Mutating an antibody against ribosomal protein eL30

The target was eL30, a protein of the large ribosomal subunit, from a Hadesarchaea archaeon.

Target sequence: MDMEKELARAMQTGKVVLGTDRSLKAVKRGEAKLVILASNCPEDVADDFKHYSKISELKVIHLDKNSRELGIICGVPFTVNVLAVIDPGDSAILSAVGSG

The binder was an antibody Fv, numbered sequentially along each chain.

Starting design: VH: EVQLVQSGAEVKKPGESLRISCKGSGYRFTEYEMSWVRQMPGKGLEWMGRIYPYDSDTNYSPSFQGHVTLSADKSISTAYLQWSSLKASDTAIYYCARSAVEEQSEMDSWGQGTLVTVSS VL: DIQMTQSPSSLSASVGDRVTITCRASQSINSYFNWYQQKPGKAPKLLIYADSNLQSGVPSRFSGRLSGTDFTLTISSLQPEDFATYYCQQDNVLSSTFGQGTKVEIK

Backbone model:
């Protein structure tokens, strides 16, 4: 399972929000199904999302890509520390994470 | 209030080393990237590179790759621009400027500039 | 590498004139564009970010527009404090490039 490929599919066919503030808002609203953290995501930012994974069914993972690489993968001209998958679309991104 | 305060003017000879600094205050230093911009006398702005002080991830303009080194000491909120061997063509004003991460990374705050003069 | 061609290199105008400055990028994929003002002896100042957004504290007579690979800064009614050099910038996660600059002078 290639997580970069599945993320790109989720971006194309589903709904993904990018950035810490937008992702946290989606998590607080109960809209997020998966949160992906960059490898260099600041620890205090990451801890906020890990808190929500402890008290809900939200899955939170680190991708082995830094925030610059995540920006490139998502096709945006800015860095991405955090993103939230709301609708996986045609991707298998939620299945791959949950099967661990 | 966000401030970027740069070290003072330098007069150097070719072949000498130099490190100039940019100290940030009024914001969380590790939440922003720091860029360095050169302006040669009477010329326009040239982007040299940027560094993310949280993890020291660094990204250079091809024109400056191998000629300068960017570094940061996050414990004192300071970014550095360094030459191991200055050339006369390095005579310029050097600005630091910050950019937010995860946002369209515009340079919304600039240091006052450091004049570096390299002459025999 | 992205290359920026800014035009004109200089222009002369009178107070009250509408002024337009254009930058052309070699490509605009996964990039955004900013405009800066610089007065002699001063650091540059951000005017327009992310193509068309006005920076806080910048007068509304300044506007930016992106059309394809062309970025335009417009000053709708030039004021005495607007005589300066203006730079466009194209930016992305990998690199940043400034245009060559446009000096706006009093006629």
């Amino acid at each position: 399972m290639d997580m970069e490929k599945e993320l790109a599919r989720a971006m194309q066919t589903g709904k993904v929000v990018l950035g810490t503030d937008r992702s946290l808002k989606a998590v607080k609203r109960g809209e997020a199904k998966l949160v992906i953290l960059a490898s260099n995501c600041p620890e205090d930012v990451a801890d906020d999302f890990k808190h929500y994974s402890k008290i809900s069914e939200l899955k939170v993972i680190h991708l082995d890509k830094n925030s610059r690489e995540l920006g490139i993968i998502c096709g945006v001209p800015f860095t991405v520390n955090v993103l939230a998958v709301i609708d996986p679309g045609d991707s298998a991104i939620l299945s791959a994470v949950g099967s661990g | 209030e966000v401030q970027l305060v740069q070290s003072g003017a330098e007069v150097k000879k070719p072949g000498e080393s130099l490190r100039i600094s940019c100290k940030g205050s009024g914001y969380r230093f590790t939440e922003y990237e720091m860029s360095w911009v050169r302006q040669m006398p009477g010329k326009g702005l040239e982007w040299m590179g940027r560094i993310y002080p949280y993890d020291s991830d660094t990204n250079y303009s091809p024109s400056f790759q191998g000629h300068v080194t960017l570094s940061a000491d996050k414990s004192i909120s300071t970014a550095y621009l360094q030459w191991s061997s200055l050339k006369a063509s390095d005579t310029a004003i050097y600005y630091c400027a910050r950019s937010a991460v995860e946002e369209q990374s515009e340079m919304d705050s600039w240091g006052q500039g450091t004049l570096v003069t390299v002459s025999s | 590498d992205i290359q920026m061609t800014q035009s004109p290199s200089s222009l002369s105008a009178s107070v009250g004139d509408r002024v337009t400055i254009t930058c052309r990028a070699s490509q605009s994929i996964n990039s955004y564009f900013n405009w800066y003002q610089q007065k002699p002896g001063k650091a540059p100042k951000l005017l327009i970010y992310a193509d068309s957004n006005l920076q806080s504290g910048v007068p509304s007579r300044f506007s930016g527009r992106l059309s394809g690979t062309d970025f335009t800064l417009t000053i709708s009614s030039l004021q005495p404090e607007d005589f300066a050099t203006y730079y466009c910038q194209q930016d992305n996660v990998l690199s940043s490039t400034f245009g060559q600059g446009t000096k706006v002078e009093i006629k």

The site on the target included loops at Asn40 to Pro42 and Gly75 to Asn81, the stretch around Thr20, and helices bearing Asp44, Arg68 and Ile72. All structures and binding outcomes here were computed, and none was measured. Each trial was compared with the reference, the best design up to that point.

Trial 1. Heavy V101W was paired with light V93N. Heavy Val101 had grazed the target's Thr79 and Asn81, while light Val93 packed on Ile72 and Pro77 to Thr79 and hydrogen-bonded to Arg68 through its backbone. Predicted affinity worsened sharply. No reliable pose emerged, so contacts could not explain the drop.

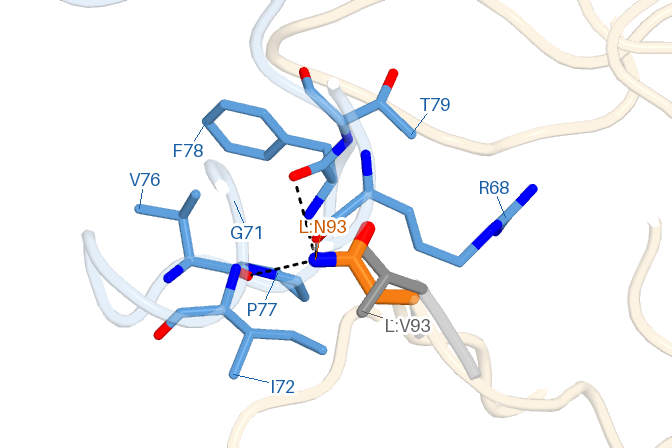
Light V93N near target Arg68, Ile72 and Pro77, with the old side chain gray, the new one orange and target residues blue. In every panel, a dashed line is a polar contact in that particular model; the text counts only contacts that most of the models share.

Trial 2. Light V93N, replacing the same valine, came with heavy S99E, at a serine with no steady target contact. The pair made the antibody bind far worse in the model. The pose was again uncertain, and although both trials shared V93N, neither tested it alone.

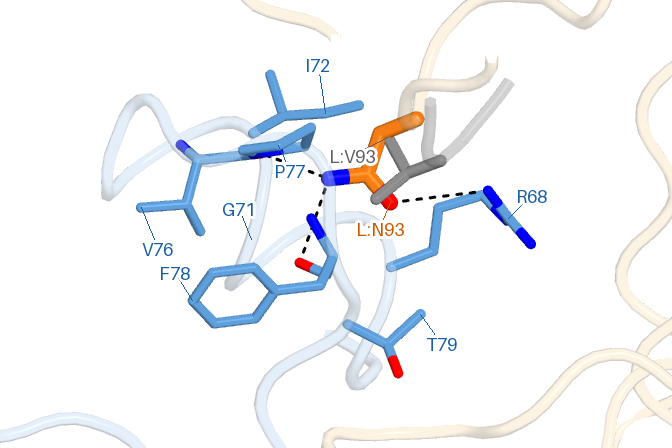
Light V93N beside target Arg68, Ile72 and Phe78.

Trial 3. This trial combined heavy E102Y and E103I with light N30H. Heavy Glu102 had hydrogen-bonded to the target's Thr20 side chain and the backbone of Thr20, Asn81 and Val82. Heavy Glu103 brushed Phe78, and light Asn30 lay against Gly75. The reference held a large predicted advantage. The variant had no dependable pose, but a tyrosine would plausibly struggle to replace a carboxylate that accepts bonds from backbone amides.

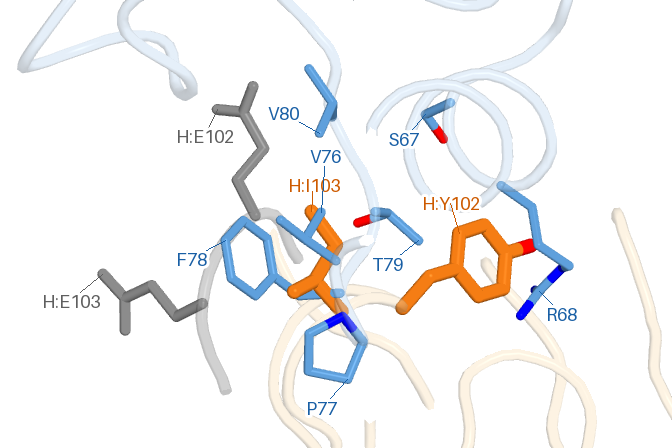
Heavy E102Y and E103I, laid onto the earlier pose, near target Phe78, Thr79 and Val80.

Trial 4. Heavy E33D shortened a glutamate that formed a salt bridge with the target's Arg68, and heavy Y52V replaced a tyrosine skimming Asn40, Pro42 and Asn81. Affinity was estimated to be lower than the reference's. With no trustworthy pose, the cause remained open.

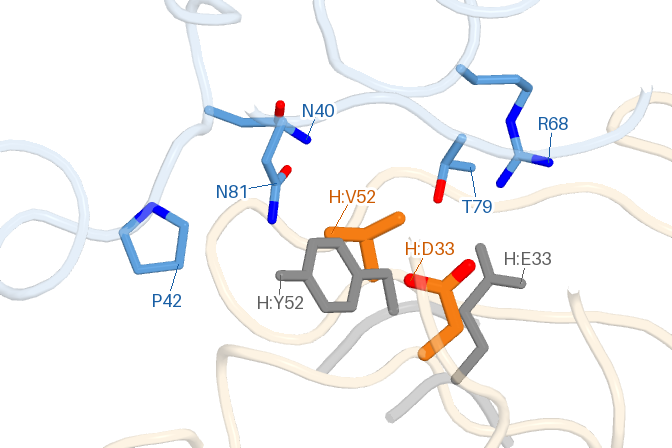
Heavy Y52V and E33D with target Asn40, Pro42 and Arg68.

Trial 5. The mutations were heavy R28Y, Y54N and D57S. Arg28 and Asp57 had formed salt bridges with the target's Asp44 and Arg68, respectively, while Tyr54 rested on Asn40 and Pro42 and bonded to the Glu43 backbone. Predicted affinity worsened. The model settled on no pose, though giving up those charge pairs may have been costly.

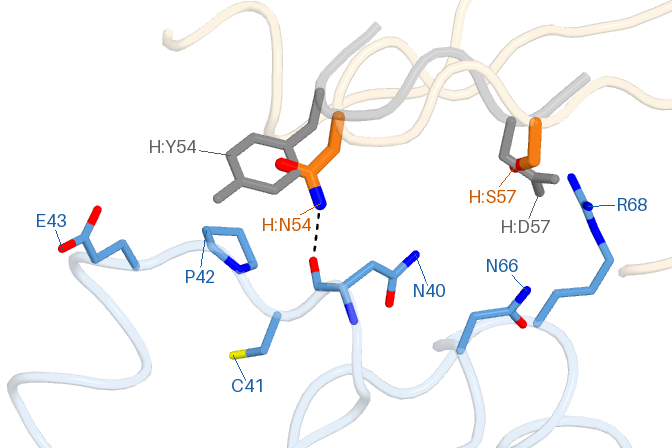
Heavy Y54N and D57S near target Asn40, Pro42 and Arg68.

Trial 6. Heavy Y54H and D55E were joined by light N30L. Heavy Tyr54 and Asp55 had both touched the target's Asn40, the aspartate with a hydrogen bond, and light Asn30 met Gly75. Together the mutations made the antibody bind much worse in the prediction. No clear pose showed which mattered.

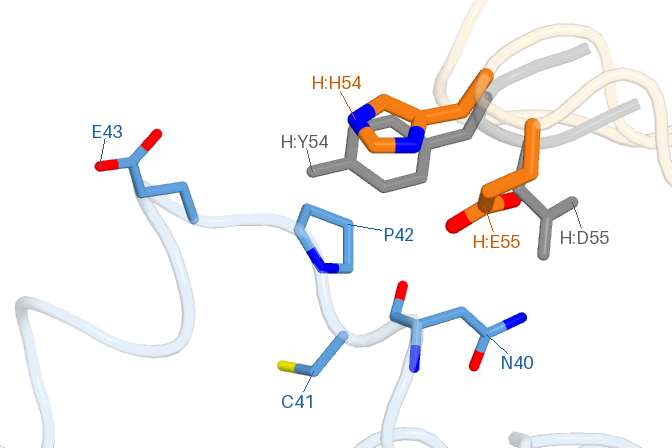
Heavy Y54H and D55E, laid onto the earlier pose, beside target Asn40 to Glu43.

Trial 7. Heavy R50G removed a positive charge near the target's Arg68, and light N30D put a negative one where asparagine had touched Gly75. The computed comparison strongly favored the reference. The variant could not be placed reliably. Any relief of repulsion may have been outweighed by glycine loosening the antibody's structure, or by the new aspartate.

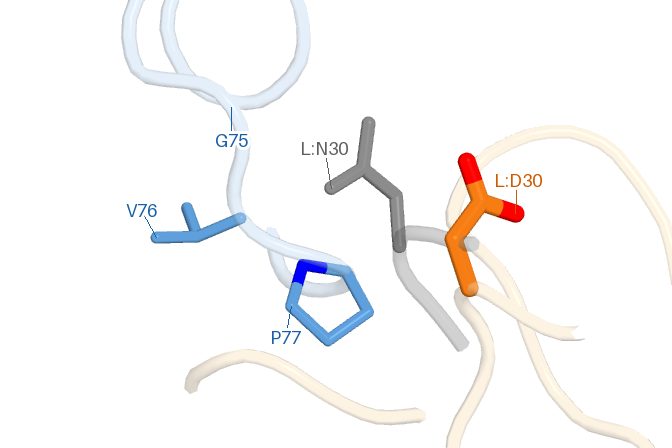
Light N30D, laid onto the earlier pose, next to target Gly75 to Pro77.

Trial 8. Heavy N59Y enlarged a residue that just reached the target's Arg68, and heavy E102S shortened the glutamate bonded to Thr20, Asn81 and Val82. Estimated affinity was far below the reference's. There was no firm pose, but serine was probably too short to span that network.

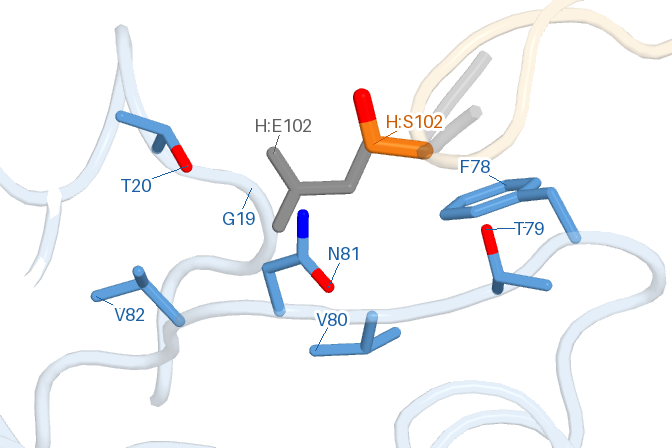
Heavy E102S, laid onto the earlier pose, near target Thr20, Asn81 and Val82.

Trial 9. Heavy Y54I and E102Y came with light V93D. The old residues had contacted the target's Asn40 loop, the backbone around Thr20 and Asn81, and the Ile72 and Pro77 patch, respectively. Predicted affinity fell steeply. No convincing pose was found, though losing heavy Glu102 was again a suspect.

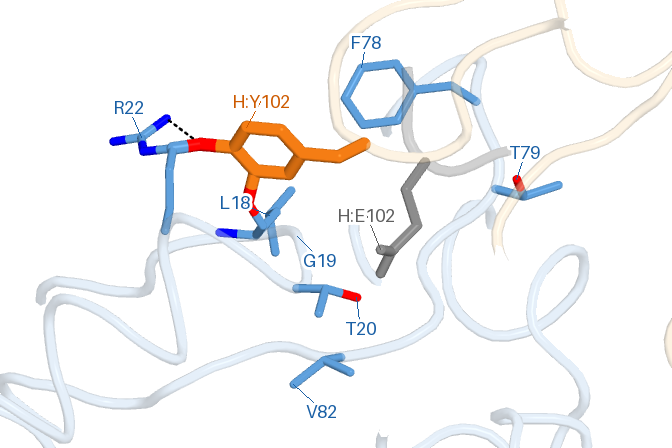
Heavy E102Y among target Gly19, Thr20 and Val82.

Trial 10. This trial made heavy Y54M and D57W and light S31Y. Heavy Tyr54 had lain on the target's Asn40 and Pro42, heavy Asp57 paired with Arg68, and light Ser31 grazed Pro77. The changes made modelled binding far worse. The pose was unresolved, but tryptophan could not have supplied the charge that complemented Arg68.

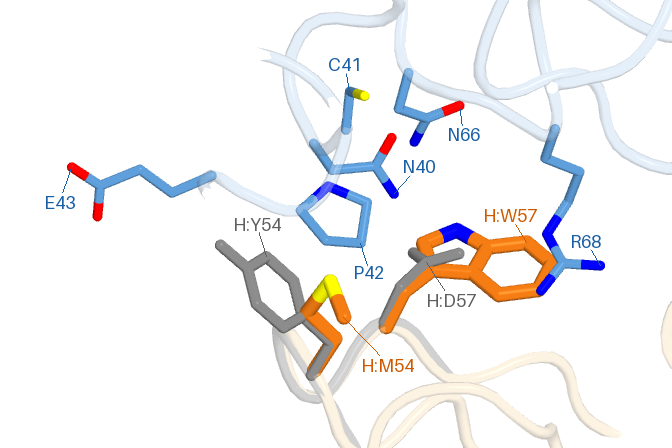
Heavy Y54M and D57W, laid onto the earlier pose, near target Asn40, Pro42 and Arg68.

Trial 11. Heavy E31Y was combined with light Y32L and V93N. Heavy Glu31 had no steady contact, while light Tyr32 and Val93 both packed on the target's Pro77. The predicted advantage went to the variant, which became the reference. Heavy Tyr31 lay across Pro42, Asp44 and Val45 and hydrogen-bonded to Asp44, an acid that glutamate would tend to repel. Light Leu32 stayed on Pro77, and light Asn93 bonded to Arg68 and the backbone of Pro77 and Phe78. Since V93N had also appeared in trials 1 and 2, its value apparently depended on the accompanying mutations.

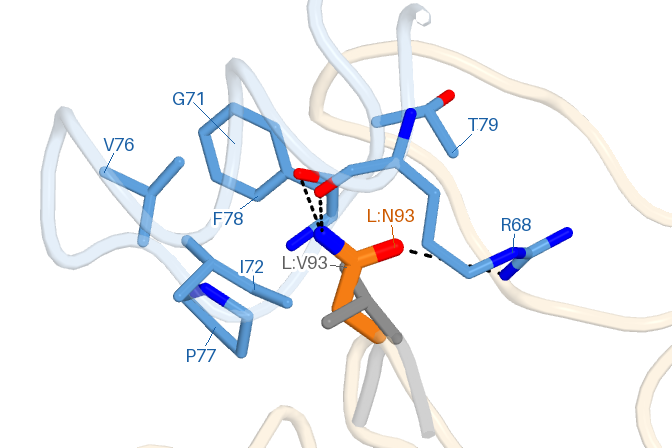
Light V93N with target Arg68, Pro77 and Phe78.

Trial 12. Heavy Y54N replaced the tyrosine covering the target's Asn40 to Pro42, and light L94I replaced a leucine that by now only brushed Ile72. Affinity was estimated to be higher than the reference's, and both mutations were carried forward. Heavy Asn54 bonded to the Asn40 backbone, light Ile94 packed on Ile72, and light Leu32 gained Phe78, although light Asn93 stopped packing on Arg68. Better hydrophobic fit may have helped, but neither mutation was isolated.

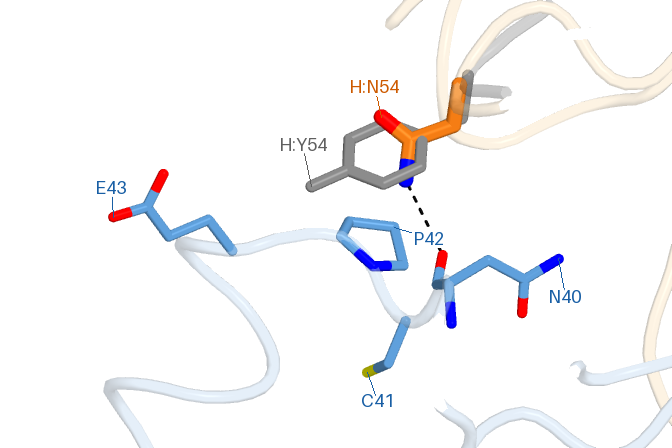
Heavy Y54N beside target Asn40, Cys41 and Pro42.

Trial 13. Heavy Y52V and N54Y changed a tyrosine resting on the target's Asn40 and the asparagine bonded to its backbone. Predicted affinity declined. Val52 met Asn66 instead, Tyr54 lay on Ser39 and Asn40, heavy Asp57 gained a bond to Asn66, and heavy Glu103 lost its packing on Arg22. The antibody seemed to have shifted, perhaps for want of the ring at 52, also missing in trial 4.

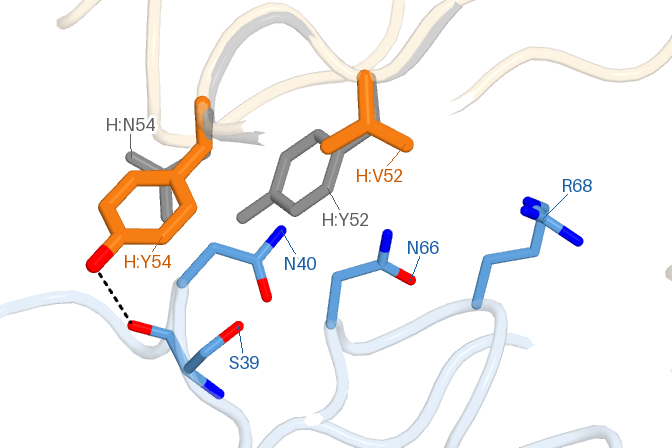
Heavy N54Y and Y52V, with the old binder laid onto the new pose, near target Ser39, Asn40 and Asn66.

Trial 14. Heavy E102D shortened the glutamate bonded to the target's Thr20, Asn81 and Val82, and light N93F replaced the asparagine bonded to Arg68, Pro77 and Phe78. The pair made the antibody bind far worse in the model. Heavy Asp102 kept most contacts but lost the Val82 backbone. Light Phe93 packed widely, including on Gly71 and Ile72, but gave up most of asparagine's hydrogen bonds. Extra packing apparently did not make up for the lost polar fit.

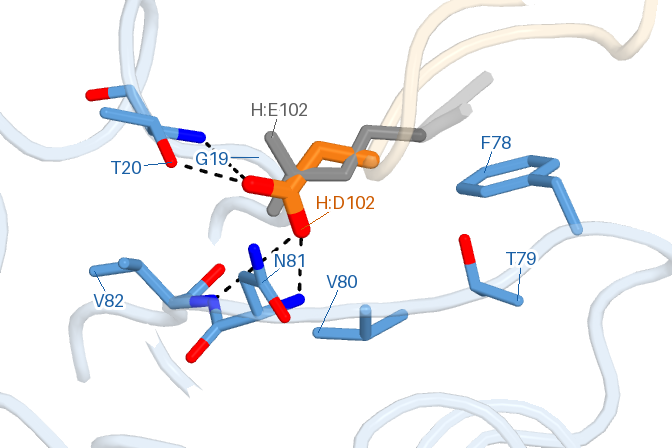
Heavy E102D with target Thr20, Asn81 and Val82.

Trial 15. The mutations were heavy E33D, N54Y and V101W. Glu33 had paired with the target's Arg68, Asn54 bonded to Asn40, and Val101 grazed Thr79. The reference came out far ahead in predicted binding. Asp33 kept the salt bridge, Tyr54 regained its earlier contacts, and Trp101 hardly reached the target. Heavy Glu102, however, lost its hold on Thr79, Val80 and Val82. The bulky neighboring tryptophan, also present in trial 1, may have displaced it.

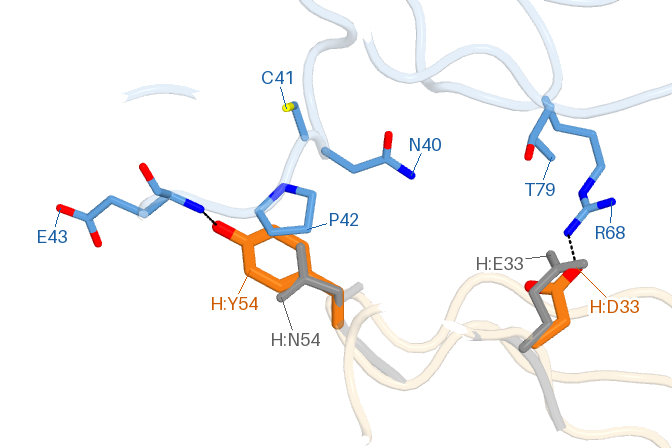
Heavy N54Y and E33D near target Asn40, Pro42 and Arg68.

Trial 16. Heavy R28K and Q104M accompanied light N30S. Heavy Arg28 had paired with the target's Asp44, heavy Gln104 skimmed Phe78, and light Asn30 bonded to the Gly75 backbone and packed on Pro77. Estimated affinity was lower than the reference's. Lys28 kept the salt bridge and Met104 remained marginal, but Ser30 lost the Gly75 bond and only grazed Pro77, suggesting that it was too short.

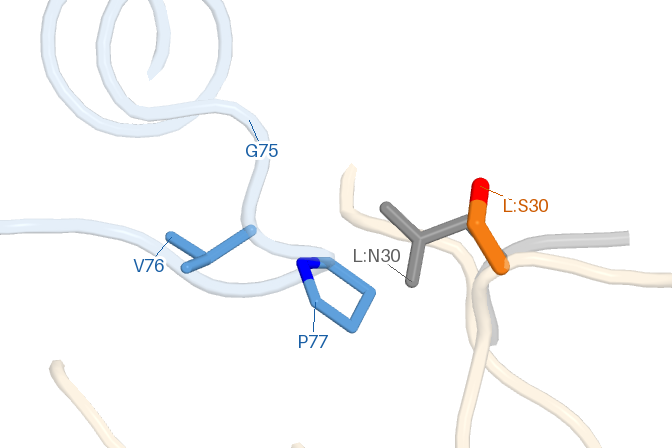
Light N30S beside target Gly75 to Pro77.

The best design overall came from trial 12 and carried heavy E31Y and Y54N with light Y32L, V93N and L94I. It was predicted to bind far better than the start, with moderate confidence in its interface.

Final design: VH: EVQLVQSGAEVKKPGESLRISCKGSGYRFTYYEMSWVRQMPGKGLEWMGRIYPNDSDTNYSPSFQGHVTLSADKSISTAYLQWSSLKASDTAIYYCARSAVEEQSEMDSWGQGTLVTVSS VL: DIQMTQSPSSLSASVGDRVTITCRASQSINSLFNWYQQKPGKAPKLLIYADSNLQSGVPSRFSGRLSGTDFTLTISSLQPEDFATYYCQQDNNISSTFGQGTKVEIK

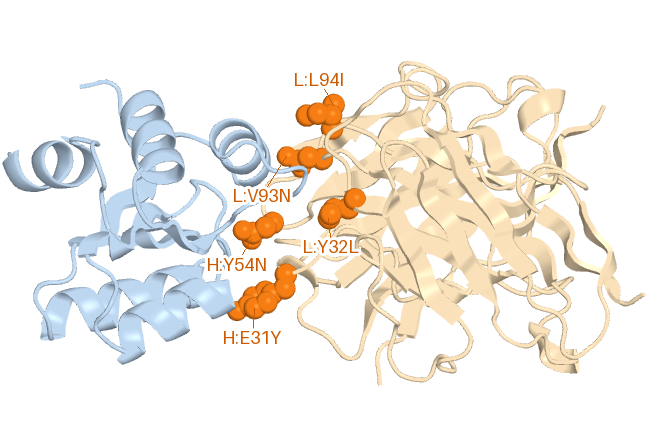
The final complex, with the target pale blue, the binder pale orange and side chains changed from the start as orange spheres.

The predictions favored glutamate at heavy 102, reaching the target's backbone at Thr20, Asn81 and Val82. They also favored complementary charges: heavy Glu33 and Asp57 for Arg68, heavy Glu103 for Arg22, and heavy Arg28 for Asp44. Around the target's Asn40 to Val45, the preferred set was tyrosine at heavy 31 and 52, with small polar residues at heavy 54 and 55. On the light chain, Leu32 and Ile94 covered the target's hydrophobic Pro77, Phe78 and Ile72, while asparagines at 30 and 93 bonded to the nearby backbone.

The predictions disfavored variants that replaced heavy Glu102, put tryptophan beside it, removed the acid at heavy 57 or the ring at heavy 52, or changed light Asn30. Because every trial bundled mutations, these preferences are best read as applying to combinations.